Student: How does a binder grip a surface that mixes a strand, small helical side chains and acidic groups that prefer water? That is the problem posed by this TIGR01244 family protein from Alteromonadaceae.

The target: MPVNTITAEFSVSGPLDQNAINNLAAKGATLLINVRPDNECAGQTNDTALAAMAEKAGLTYAFIPVTSGDYPDDKIAAFASVLASCDGAVHGLCRTGTRAAHLWALAKCKAGVNKVWLQQQLVQAGIDVAPLLANCEPLNNKKAAA

The starting minibinder, 91 residues long: MSDEEVLRLVKRLKVFGKEIEREAKRHGKHVRVEFHPYINSDGRLRYLVVIKLIREASKKGRYRYVIIDVAPATLEAFRKMREALARILRQ

Here is the predicted structure of the unmutated complex.
Amino acid sequence: MPVNTITAEFSVSGPLDQNAINNLAAKGATLLINVRPDNECAGQTNDTALAAMAEKAGLTYAFIPVTSGDYPDDKIAAFASVLASCDGAVHGLCRTGTRAAHLWALAKCKAGVNKVWLQQQLVQAGIDVAPLLANCEPLNNKKAAA
Amino acid sequence: MSDEEVLRLVKRLKVFGKEIEREAKRHGKHVRVEFHPYINSDGRLRYLVVIKLIREASKKGRYRYVIIDVAPATLEAFRKMREALARILRQ
Repeated sequence: MPVNTITAEFSVSGPLDQNAINNLAAKGATLLINVRPDNECAGQTNDTALAAMAEKAGLTYAFIPVTSGDYPDDKIAAFASVLASCDGAVHGLCRTGTRAAHLWALAKCKAGVNKVWLQQQLVQAGIDVAPLLANCEPLNNKKAAA
Repeated sequence: MSDEEVLRLVKRLKVFGKEIEREAKRHGKHVRVEFHPYINSDGRLRYLVVIKLIREASKKGRYRYVIIDVAPATLEAFRKMREALARILRQ
């Protein structure tokens, strides 16, 4: 599956094999986030196999499974938390990369990143986030600091 | 739950998380159980439990980790931490 570069620090794709994950690491990725639930289709590389591939390539790995179109607050927060813990480039994967891109946009919006800018980054990859972000409000950082 | 009830539950979960870390250490595993705050859409304070297995990095000496689970810090998190430990100890 082709890798869609969203920003210099974030990319998305569908399923990856070991060679593709190695290439991400060689290009500076330090974190792979799998947002695809196990058993979505026959022959799918599962969570534990992807974790092992990431470890072999020297990447940190997180599993934050979501179903298409269903992004609960705790999943958005989990995505934001693992992004904040990483000091290199991040790659998200699911069936096509779209769910990972949606979670990225929601996480960045809640952190206060400009929605128009987010739309511009993602529309170039063919992903429209304007409806997704319509009701997104940035977080009150004082409450979150506790 | 009120923010006060959430904070009290998180304190209990932190104590249990330290037990998980100690048990993992007894079996040669370096586990960290972290608690990350967030504000949900209703404006209330919530926490995530993040369970990491820490590994020695082979490149540049950086520690790497695998996130074994990320889950809301609710009463179910006690069970999830036990399950995460069991998964870690099978490795």

Tutor: Every structure and effect on binding here comes from computation, not experiment. Each trial alters the binder and is compared with the parent sequence, the best design so far.

Student: Does Val50 to Asn reduce predicted binding?

Tutor: Yes, it reduces it. Val50, on the second strand, grazes target Ser81. Asn makes no lasting contact, and binder His36 loses its hydrogen bond to that serine.

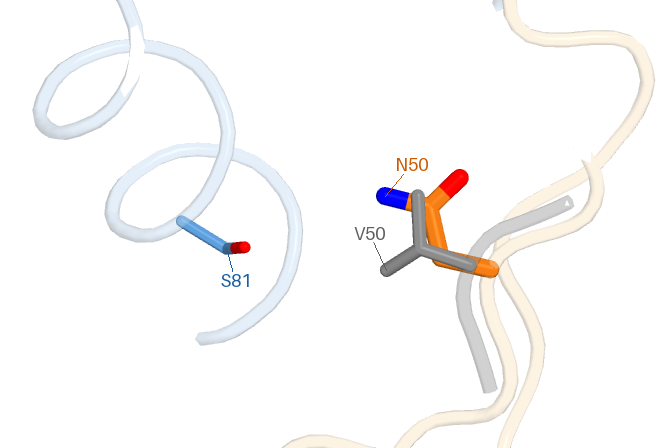
Val50 to Asn beside target Ser81, with the old side chain gray, the new one orange and target residues blue. Throughout, dashed lines are the polar contacts of just the one model drawn; the discussion ignores those that don't recur across predictions.

Student: Hypothetically, would Tyr65 to Ser make binding worse or better?

Tutor: Neither, by prediction. On the third strand, Tyr65 rests against target Thr60 and hydrogen-bonds to target Ser85. Serine only brushes Thr60, suggesting that the ring and its bond are dispensable.

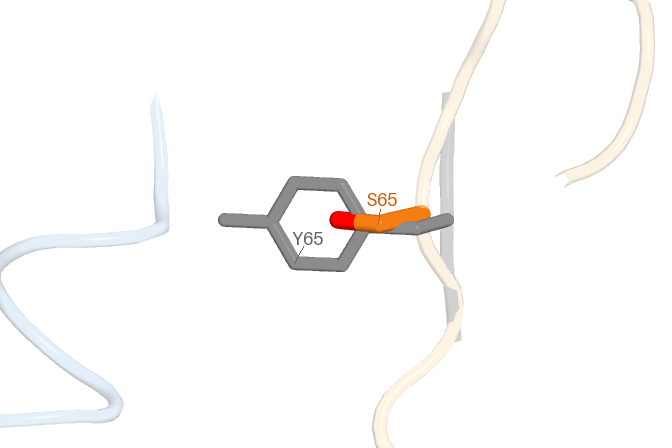
Tyr65 to Ser, with the old binder overlaid on the new pose and no target residue close enough to draw.

Student: How does Ile39 to Ser compare with the parent sequence?

Tutor: It probably underperforms. Either side chain only skims target Leu139, but binder Tyr38 and Ser41 lose their contacts with target Asp73. Isoleucine may hold this stretch of the first strand in place.

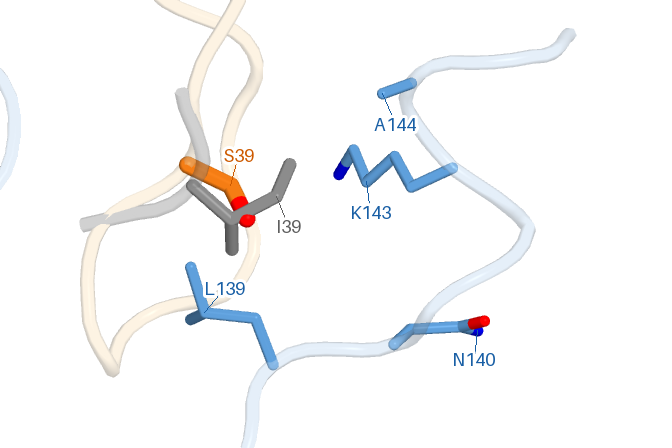
Ile39 to Ser near target Leu139, Lys143 and Ala144.

Student: Does His36 to Asp weaken binding?

Tutor: Yes, it is predicted to. The hydrogen bond to target Ser81 survives, but the binder shifts, so that bond alone seems insufficient.

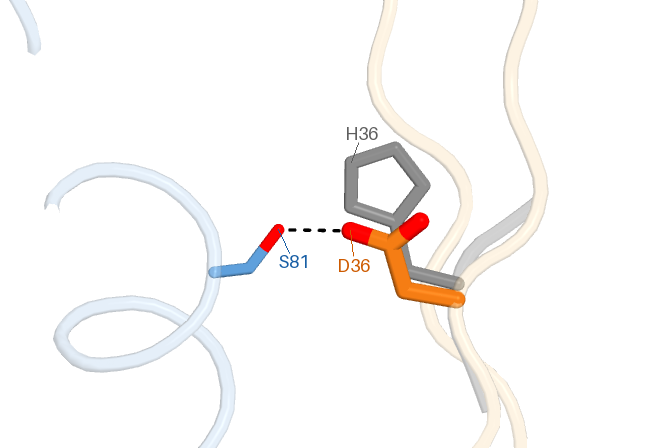
His36 to Asp beside target Ser81.

Student: With Tyr38 to Lys and Val70 to Trp, should we expect improvement?

Tutor: No, expect a steep decline, with no reliable bound arrangement. Tyr38 normally covers target Asp73, Asp74 and Ala77, while Val70 meets target Ala78. Losing one ring or crowding in another could be responsible.

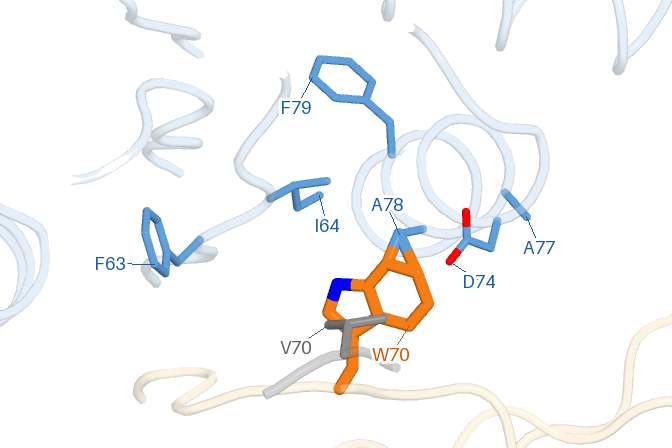
Val70 to Trp near target Phe63, Ile64, Ala77 and Ala78.

Student: Does the Tyr38 to Phe variant retain less affinity?

Tutor: Yes, its predicted affinity is lower. The ring still lies against target Asp74 and Ala77, but loses target Asp73, which the hydroxyl apparently helps it reach.

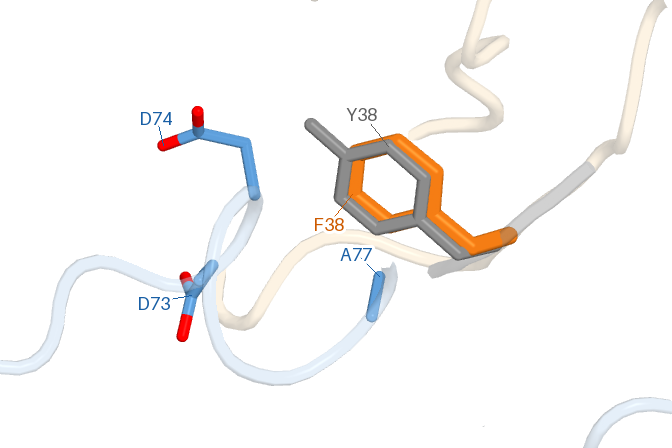
Tyr38 to Phe beside target Asp73, Asp74 and Ala77.

Student: Do Arg55 to Val and Arg64 to His reduce binding?

Tutor: Yes, modelled binding falls. Valine gives up the salt bridge to target Glu55, and binder Tyr38 leaves target Asp73. His64 keeps the packing on target Gly58 and adds a hydrogen bond to its backbone. The lost charge pair may outweigh this and other gains, though neither substitution is tested alone.

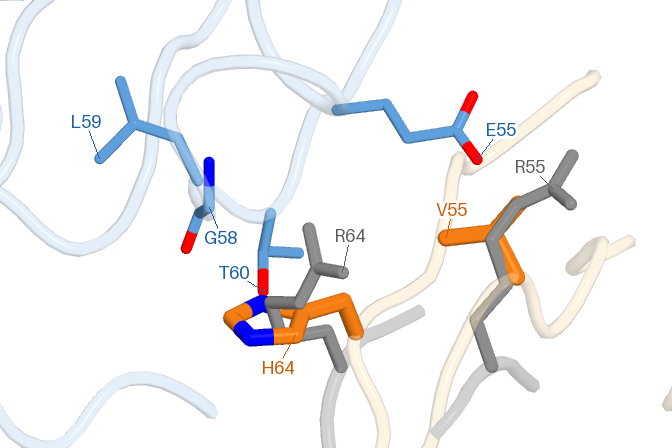
Arg64 to His and Arg55 to Val near target Glu55 and Gly58.

Student: Would Leu48 to Lys with Arg55 to Tyr make binding worse or better?

Tutor: Far worse, by prediction, with no dependable placement. A charge replaces the leucine lying on target Ala77 and Ala78, and tyrosine cannot form a salt bridge with target Glu55. Either could hurt.

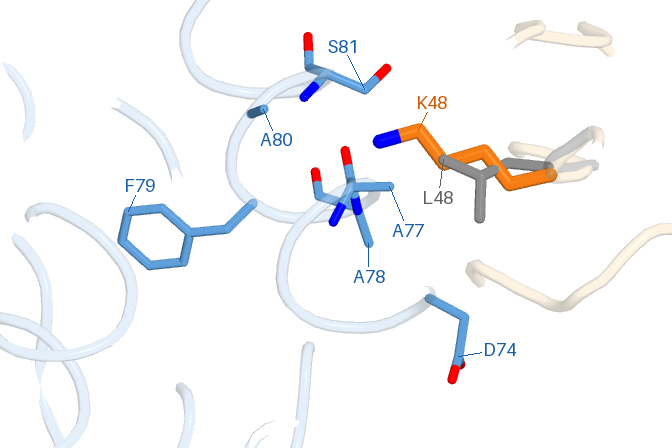
Leu48 to Lys, overlaid on the earlier pose, near target Ala77, Ala78 and Ser81.

Student: Evaluate His36 to Tyr with Tyr65 to Phe against the parent sequence.

Tutor: The pair probably underperforms. Tyr36 loses the hydrogen bond to target Ser81, and Phe65 loses the one to target Ser85 while staying on target Thr60. Since serine is tolerated at 65, position 36 is the likelier cause, though unproven.

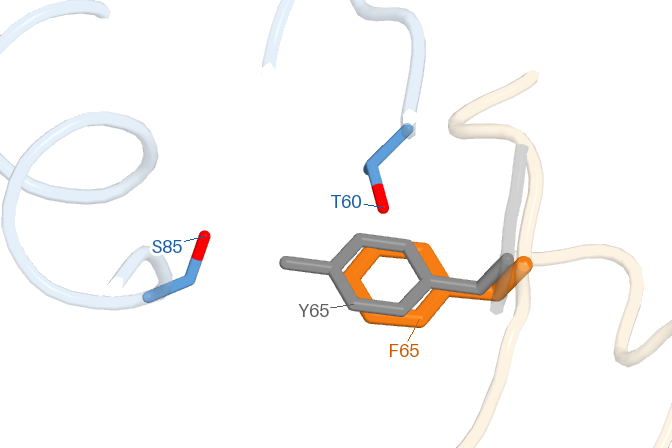
Tyr65 to Phe beside target Thr60 and Ser85.

Student: Do Tyr38 to Asn and Leu45 to Trp weaken binding?

Tutor: Yes, severely in the prediction, which yields no trustworthy complex. Asparagine removes the ring covering target Asp73, Asp74 and Ala77, while tryptophan adds bulk where Leu45 has no stable contact. Their effects cannot be separated.

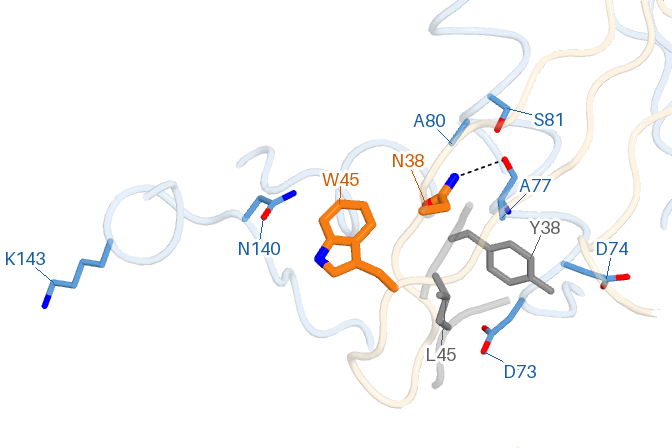
Tyr38 to Asn and Leu45 to Trp near target Asp73, Asp74, Ala77 and Lys143.

Student: Should we expect Leu48 to Tyr to improve the binder?

Tutor: No, expect a large decline. Tyrosine still meets target Ala77 and Ala78, and the third strand gains backbone bonds, but contacts with target Ser81, Val82 and Ser85 disappear. The larger ring may tilt the binder off that end of the helix.

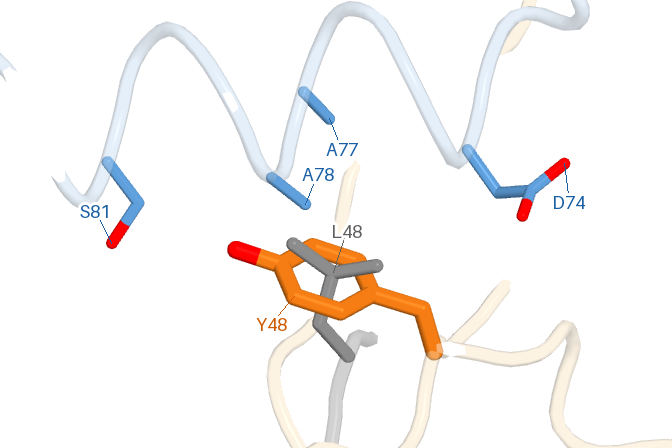
Leu48 to Tyr near target Asp74, Ala77, Ala78 and Ser81.

Student: Does the Pro37 to Ile variant retain less affinity?

Tutor: Yes, less is predicted. Neither residue consistently touches the target. Binder Tyr65 loses its bond to target Ser85, but that bond seems dispensable, so the contacts leave this unexplained.

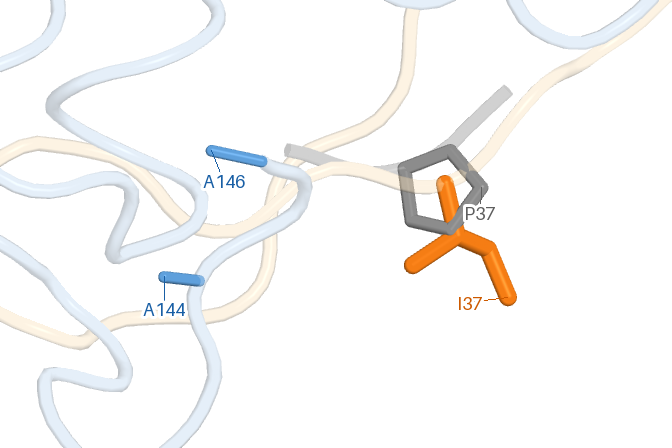
Pro37 to Ile near target Ala144 and Ala146.

Student: Does His36 to Ser reduce binding?

Tutor: Yes, computed binding drops. Serine only grazes target Ser81, probably being too short to keep histidine's hydrogen bond.

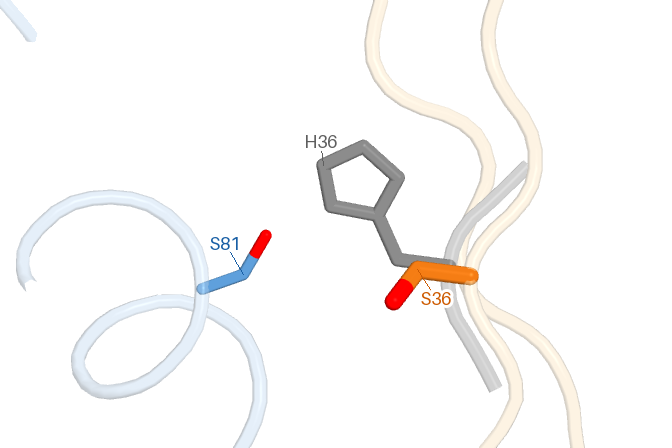
His36 to Ser beside target Ser81.

Student: Would Leu7 to Arg with Asn40 to Thr make binding worse or better?

Tutor: Better, by prediction, and both enter the parent sequence. On the first helix, Arg7 brushes target Lys143 and Ala146, where leucine has no lasting contact, and binder Asp3 gains a salt bridge to Lys143. Thr40 touches target Asp73 more lightly than asparagine does. The new bridge may help, but neither substitution earns sole credit.

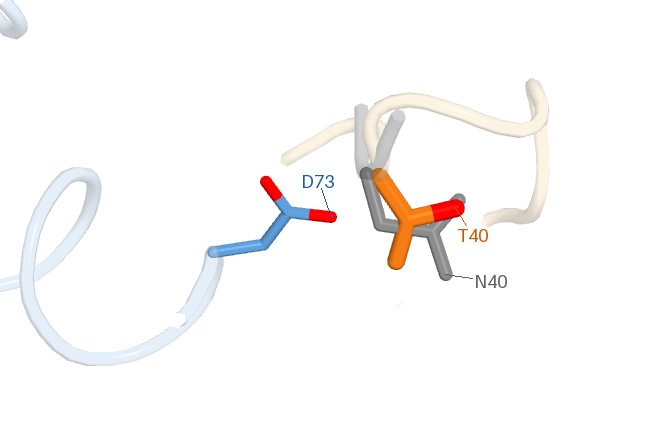
Asn40 to Thr beside target Asp73.

Student: How do Glu76 to Asp and Arg87 to Ser compare with that parent sequence?

Tutor: They probably outperform it, and both are kept. Neither new residue, on the second helix, holds the target, and Arg87's salt bridge to target Asp47 is gone. The contacts do not explain the gain.

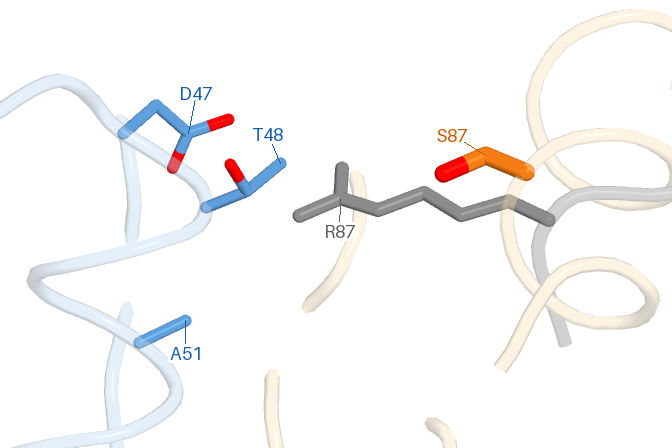
Arg87 to Ser near target Asp47, Thr48 and Ala51.

Student: Do Val70 to Ala and Pro72 to Phe weaken binding?

Tutor: Yes, predicted binding falls sharply. Alanine loosens the packing on target Ala78. Phe72 spreads over target Asp73 as well as proline's partner Asp74, which binder Tyr38 loses. A cavity or competition between the rings could contribute.

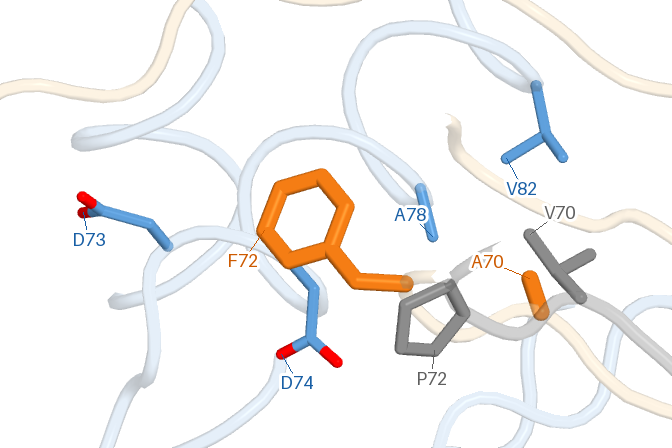
Pro72 to Phe and Val70 to Ala near target Asp73, Asp74 and Ala78.

Student: Should we expect improvement from Tyr65 to Leu?

Tutor: Yes, improvement is expected, and it carries forward. Leucine keeps the packing on target Thr60 and adds a hydrogen bond to it through its own backbone, while binder Val70 reaches target Ile64. A compact hydrophobic side chain may seat the strand better than a ring or serine.

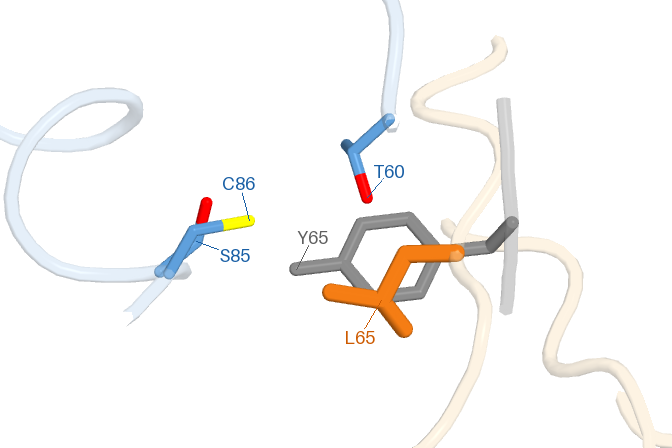
Tyr65 to Leu near target Thr60, Ser85 and Cys86.

Student: Does the Pro72 to Arg variant retain less affinity?

Tutor: Yes, far less by prediction. Arginine turns packing on target Asp74 into a salt bridge, but the binder moves. Its Leu65 and Ile67 lose their backbone bonds to target Thr60 and Tyr61. New charge pairs seem poor compensation for disrupted strand pairing.

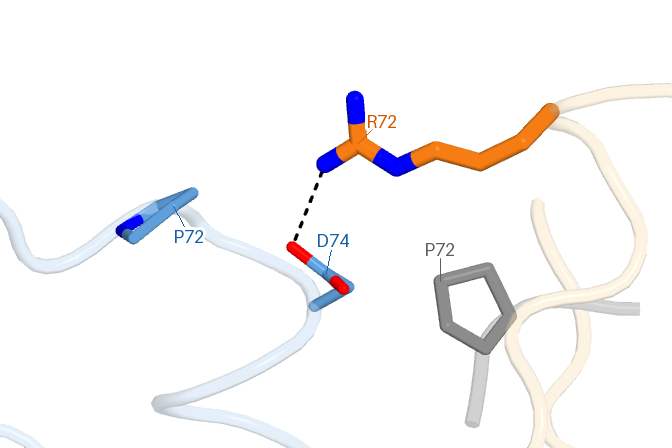
Pro72 to Arg near target Pro72 and Asp74, with the old binder overlaid on the new pose.

Student: Does Ile67 to Gln reduce binding?

Tutor: No, it increases predicted binding and is kept. Ile67 lies against target Thr60, Ala62 and Val82 and pairs with the backbone of target Tyr61, whereas glutamine makes only glancing contacts. Binder Val66 and Ile68 now pair with Tyr61, and Ile68 covers Thr60 and Val82. Binder Arg64 also bonds to the backbone of target Gly58, although Leu48 and Val70 each lose some packing. The strand appears to slip by one residue into a better alignment.

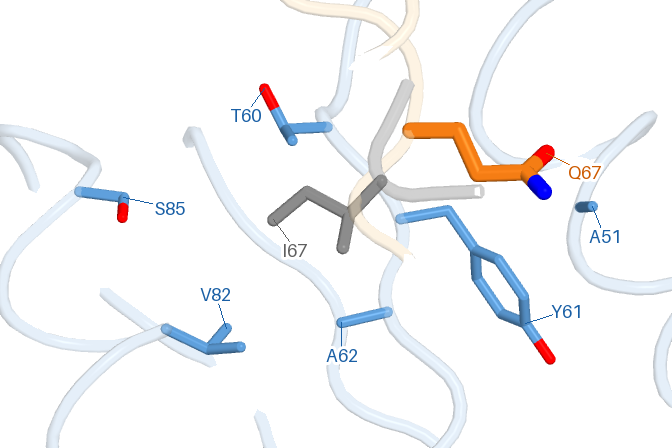
Ile67 to Gln near target Thr60, Tyr61, Ala62 and Val82.

Student: Which design is best overall?

Tutor: The one combining Leu7 to Arg, Asn40 to Thr, Tyr65 to Leu, Ile67 to Gln, Glu76 to Asp and Arg87 to Ser. It is predicted to bind far better than the start, with a confidently modelled interface.

Its sequence: MSDEEVRRLVKRLKVFGKEIEREAKRHGKHVRVEFHPYITSDGRLRYLVVIKLIREASKKGRYRLVQIDVAPATLDAFRKMREALASILRQ

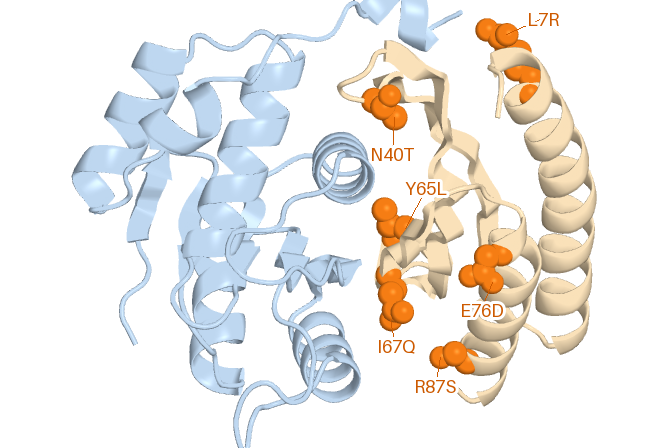
The final complex, with the target pale blue, the binder pale orange and side chains that differ from the start as orange spheres.

Student: What does this target want from a binder?

Tutor: The predictions favor a strand paired with target Tyr61 through binder Val66 and Ile68, with leucine at 65 and glutamine at 67. Against the target's alanine-bearing helix, they favor medium hydrophobic side chains at binder 48 and 70, and tyrosine, hydroxyl included, at 38. Polar contacts surround these: binder His36 to target Ser81, binder Ser41 to target Asp73, and binder Arg55 to target Glu55. Binder Pro37 and Ile39, which end up against target Ala144, are worth keeping.

The predictions disfavor asparagine at binder 50, a bulky ring at 48, and the replacements tried for His36, Tyr38 and Pro72. They also argue against gaining a salt bridge at the expense of backbone pairing.